Target, the putative pre-16S rRNA nuclease from candidate division WOR_3 bacterium SM1_77: MRIMAIDYGLKRVGVAITDALCTIAQPLLTIEPRSASALIKRLKCIAQENEVGLIILGNPLSLQGKSTEMSNRIERFLKKLRRSIDVEVVLWDERYVSKYAMNRMRSLGISGKKEEIDRIAAAIILDEYLESKRA

Starting minibinder: PPPPTPDQEERFREVLREIRATAFVGQYVYKQILARGGSPRADRLYARILRLKARVKALGARDVDEAERLLRRAQRALERLAQ

All structures and binding outcomes here are computed predictions, not measurements.

## Mutant 1

Does changing phenylalanine 24 to leucine, tyrosine 28 to phenylalanine and glutamine 75 to arginine make a weaker or stronger partner?

Result: Much weaker, the prediction suggests. Originally, first-helix Phe24 rests against target Ala123, Ile124 and Asp127, and Tyr28 against target Met105, Ile110 and Ile120. Third-helix Gln75 touches target Arg104, which could repel another arginine. The mutant cannot be placed reliably, so the cause is uncertain.

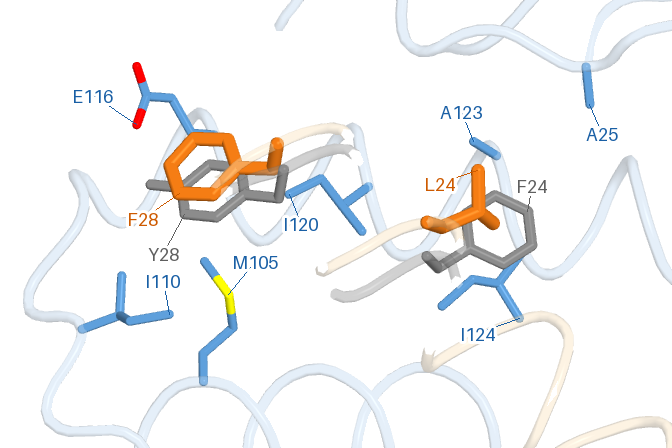
Changes at binder 24 and 28 (old side chains gray, new orange) near target Met105, Ile120 and Ile124 (blue). These views use one predicted model apiece and draw its polar contacts as dashes; the discussion ignores those that don't recur across predictions.

## Mutant 2

What is the binding outcome of arginine 20 to tyrosine with valine 29 to methionine?

Result: A large predicted reduction. In the first helix, Tyr20 still touches target Val97 and Glu131 but loses arginine's salt bridge to target Asp127. Met29, like valine, meets target Ile110. The missing charge is a plausible cause.

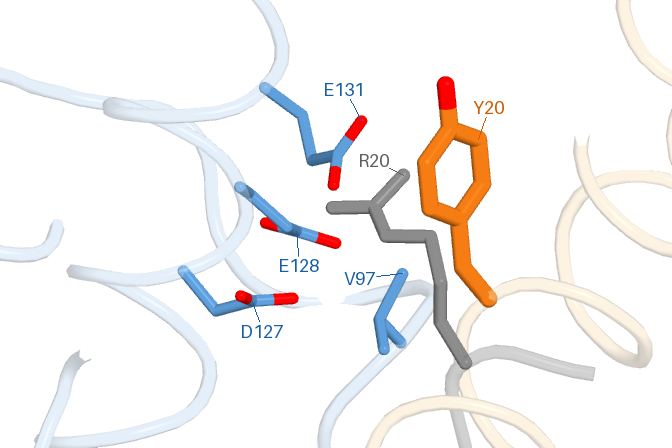
Arginine 20 to tyrosine, near target Val97, Asp127 and Glu131.

## Mutant 3

Does glutamate 14 to arginine with arginine 17 to serine give a better binder than the working design?

Result: No, a poorer one is predicted. These first-helix changes give up Glu14's hydrogen bond to target Tyr100, and the short Ser17 reaches Tyr100 but no longer target Tyr96 or Val97. Binder Arg20 also loses its bridge to target Asp127.

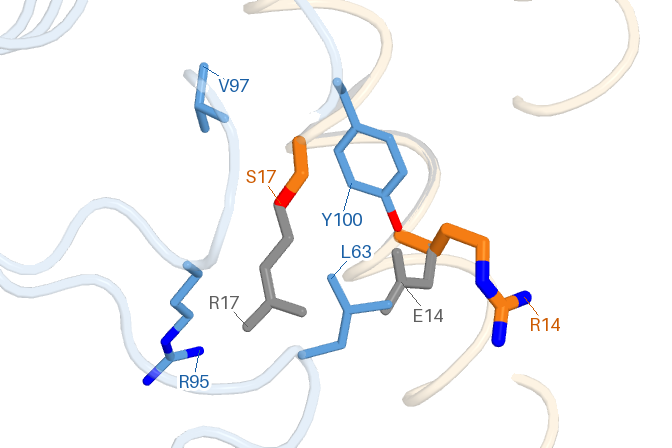
Changes at binder 14 and 17 near target Val97 and Tyr100, with the old binder overlaid on the new pose.

## Mutant 4

Is the binder a weaker or stronger partner with phenylalanine 24 to tyrosine and lysine 53 to tyrosine?

Result: Stronger, the prediction suggests, and this becomes the working design. Tyr24 keeps the ring's contacts and adds a hydrogen bond to the backbone of target Ala25. In the second helix, Tyr53 hydrogen-bonds to target Asp127, where lysine had no lasting contact. Either change may contribute.

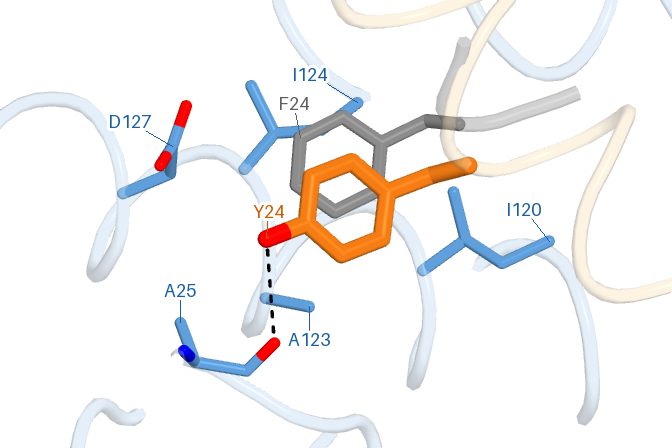
Phenylalanine 24 to tyrosine, near target Ala25, Ile124 and Asp127.

## Mutant 5

How does binding respond to glutamate 14 to lysine, glutamine 27 to methionine and valine 29 to serine?

Result: With a steep predicted drop. No dependable pose emerges. In the working design's first helix, Glu14 hydrogen-bonds to target Tyr100 and Gln27 to target Gln26, while Val29 grazes target Leu108 and Ile110. Methionine cannot reproduce glutamine's hydrogen bonding, which may contribute.

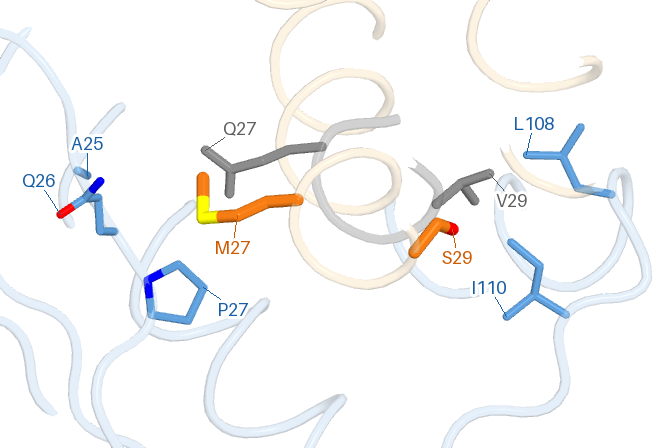
Changes at binder 27 and 29, near target Gln26, Leu108 and Ile110.

## Mutant 6

Do arginine 17 to valine, tyrosine 28 to glutamate and alanine 82 to arginine improve on the working design?

Result: No, predicted binding is far poorer, and the placement is uncertain. Tyr28 lies against target Met105 and Glu116, so glutamate may both remove ring packing and bring repulsion. Valine shortens the side chain facing target Tyr96 and Tyr100, while third-helix Arg82 puts charge beside hydrophobic target Leu108.

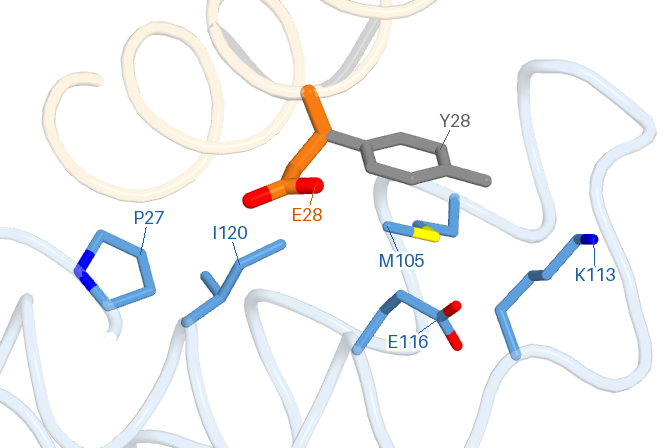
Tyrosine 28 to glutamate near target Met105 and Glu116, with the mutant overlaid on the earlier pose.

## Mutant 7

Do arginine 20 to asparagine, valine 25 to isoleucine and glutamine 27 to leucine weaken or strengthen the partnership?

Result: They are predicted to weaken it greatly, leaving no trustworthy pose. Neutral asparagine cannot replace Arg20's bridges to target Asp127 and Glu128, nor leucine the hydrogen bond to target Gln26. Isoleucine might also crowd the first helix against target Arg104 and Met105.

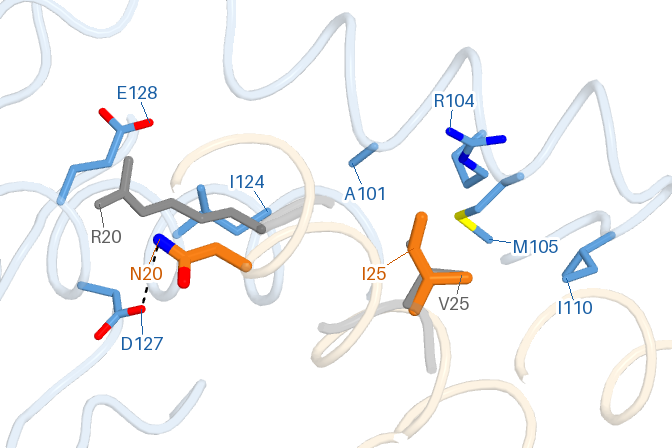
Changes at binder 20 and 25, near target Arg104, Met105 and Asp127.

## Mutant 8

What follows from arginine 17 to alanine, glutamine 75 to aspartate and alanine 82 to threonine?

Result: A large loss of predicted binding. Asp75 gains a salt bridge to target Arg104, and Thr82 touches target Ile110 as well as Leu108. However, Ala17 no longer reaches target Tyr96, and binder Glu14 and Gln27 lose their hydrogen bonds. These losses may outweigh the gains.

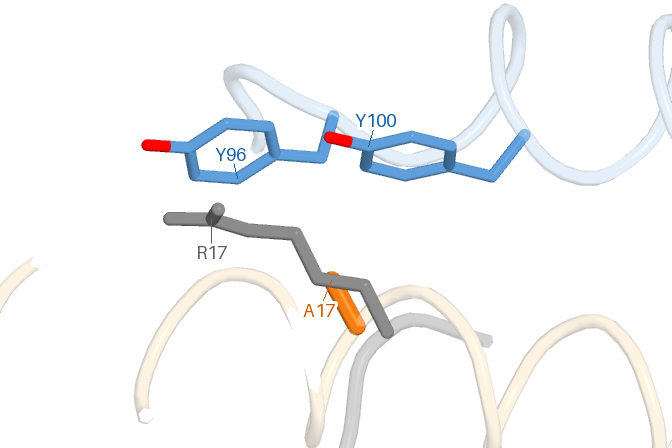
Arginine 17 to alanine, near target Tyr96 and Tyr100.

## Mutant 9

Is the binder better with arginine 20 to leucine, tyrosine 24 to histidine and glutamine 27 to histidine?

Result: No, it is predicted to be much poorer, with no clear position on the target. Leucine offers no charge to target Asp127 and Glu128. The smaller, polar His24 may cover target Ala123 and Ile124 less well, and His27 may not preserve the bond to target Gln26.

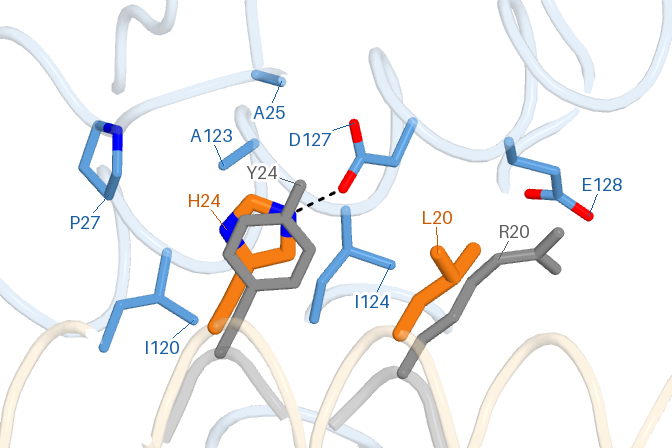
Changes at binder 20 and 24, near target Ile124, Asp127 and Glu128.

## Mutant 10

Does tyrosine 28 to phenylalanine with lysine 57 to proline make a weaker or stronger partner?

Result: Far weaker in the prediction, without a convincing pose. Position 28 loses only a hydroxyl from the ring beside target Met105 and Glu116. Proline removes the second helix's salt bridges from Lys57 to target Asp127 and Glu131. This mutant cannot separate the two effects.

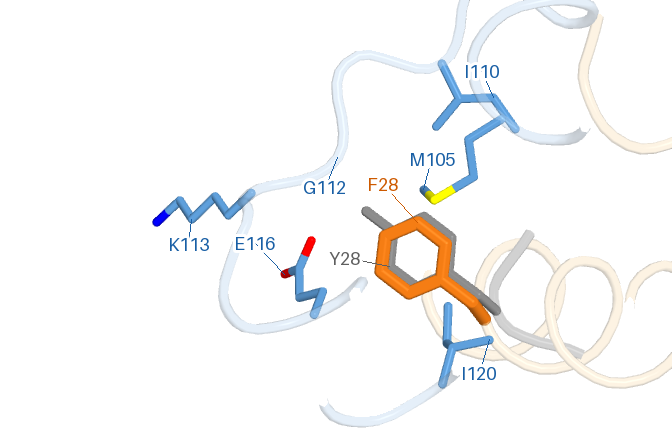
Tyrosine 28 to phenylalanine, near target Met105, Lys113 and Glu116.

## Mutant 11

What is the binding outcome of tyrosine 24 to phenylalanine with glutamine 75 to phenylalanine?

Result: No meaningful predicted shift, so the working design stays. Phe24 loses the hydrogen bond to target Ala25 but still covers Ala123, Ile124 and Asp127. Phe75 touches target Arg104 as glutamine does. The hydroxyl at 24 seems dispensable, unless Phe75 compensates.

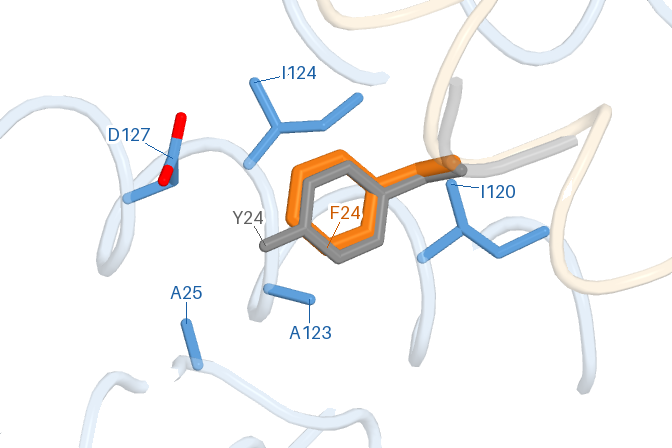
Tyrosine 24 to phenylalanine, near target Ala25, Ala123 and Ile124.

## Mutant 12

Do aspartate 7 to glutamate, leucine 16 to lysine and lysine 57 to proline give a better binder?

Result: Yes, by prediction, and all three carry into the working design. First-helix Lys16 bridges to target Glu131, where leucine had no lasting contact, perhaps offsetting the bridges Pro57 gives up. Position 7 stays outside the interface. Binder Arg17 gains hydrogen bonds to the backbone of target Asp93 and Arg95, while Glu14 releases target Tyr100. Proline's acceptance here points suspicion toward Phe28 in mutant 10.

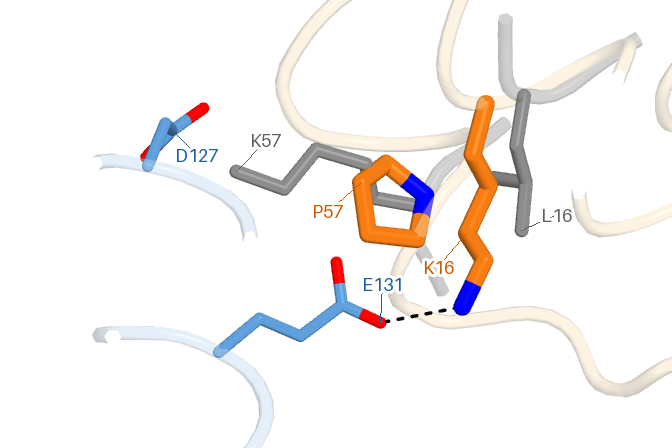
Changes at binder 16 and 57, near target Asp127 and Glu131.

## Mutant 13

Is the binder weaker or stronger with arginine 20 to glutamine, proline 57 to glutamate and glutamate 79 to lysine?

Result: Much weaker, the prediction suggests, with no reliable pose. Glutamine cannot keep Arg20's salt bridges to target Asp127 and Glu131, and Glu57 adds negative charge near that acidic patch. Third-helix Glu79 only brushes target Leu108, so its change may matter less.

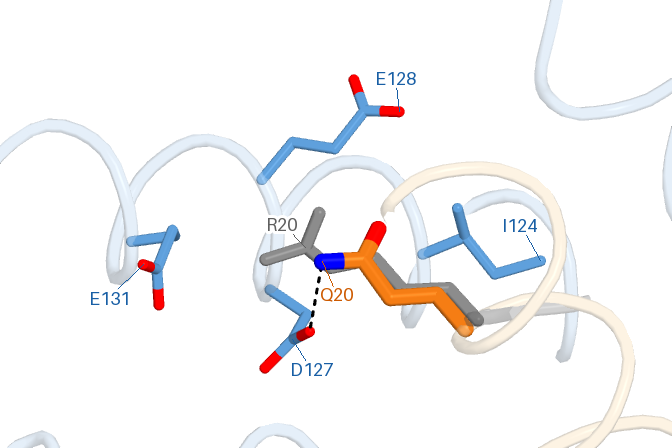
Arginine 20 to glutamine, near target Asp127, Glu128 and Glu131.

## Mutant 14

How does binding respond to lysine 16 to leucine, glutamate 18 to glutamine and tyrosine 53 to methionine?

Result: With a sharp predicted fall and an unresolved pose. Each change removes a group used in polar pairing: Lys16 bridges to target Glu131, first-helix Glu18 bridges to target Arg104, and Tyr53 hydrogen-bonds to target Asp127. Their individual shares are unknown.

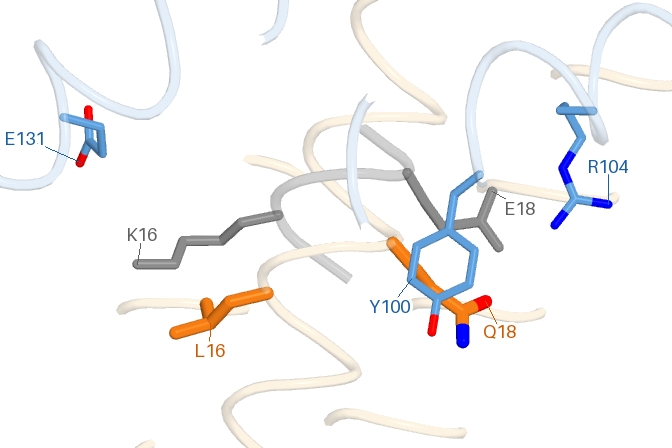
Changes at binder 16 and 18, near target Tyr100, Arg104 and Glu131.

## Mutant 15

Do arginine 17 to alanine, glutamate 18 to leucine and glutamine 27 to asparagine improve on the working design?

Result: No, predicted binding is far poorer, and no placement is convincing. Alanine cannot supply Arg17's backbone hydrogen bonds or its bridge to target Glu128. Leucine cannot pair with target Arg104, and the shorter asparagine may miss target Gln26.

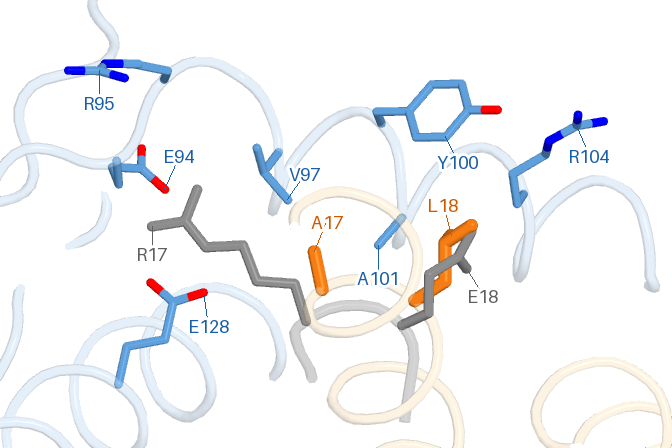
Changes at binder 17 and 18, near target Arg95, Arg104 and Glu128.

## Mutant 16

Does proline 57 to aspartate with leucine 78 to isoleucine make a weaker or stronger partner?

Result: Weaker, the prediction suggests. Third-helix Ile78 keeps leucine's contacts with target Arg104 and Leu108. Asp57 sits near the like-charged target Glu131, which proline only grazes, and binder Arg17 loses its backbone hydrogen bonds. Repulsion is a plausible contributor.

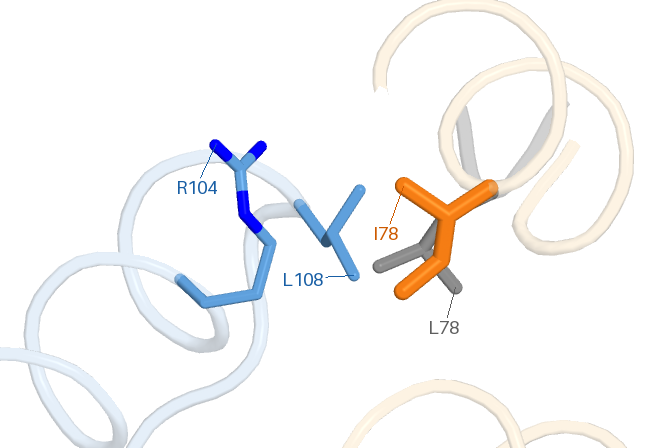
Leucine 78 to isoleucine, near target Arg104 and Leu108.

## What this target wants

The best design is mutant 12, which carries Glu7, Lys16, Tyr24, Tyr53 and Pro57 and is predicted to bind far better than the start: PPPPTPEQEERFREVKREIRATAYVGQYVYKQILARGGSPRADRLYARILRLYARVPALGARDVDEAERLLRRAQRALERLAQ

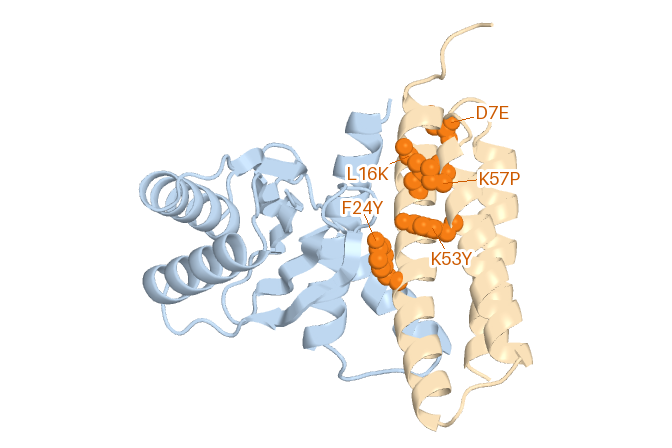
The final complex, with target pale blue, binder pale orange and side chains changed from the start as orange spheres.

The predictions favor a first helix that presents Lys16, Arg17 and Arg20 to the target's acidic Asp127, Glu128 and Glu131, with second-helix Tyr53 hydrogen-bonding to Asp127. Binder Glu18 pairs with target Arg104, and Gln27 with target Gln26. They also favor tyrosine or phenylalanine at binder 24, over target Ala123 and Ile124, and tyrosine at 28, beside target Met105. Binder Val25 and Leu78 supply nonpolar contact along target Arg104, Met105 and Leu108.

They disfavor replacing Arg17, Arg20, Gln27 or Tyr28, and placing an acid at binder 57. Since every mutant combines changes, these preferences for individual positions remain inferences.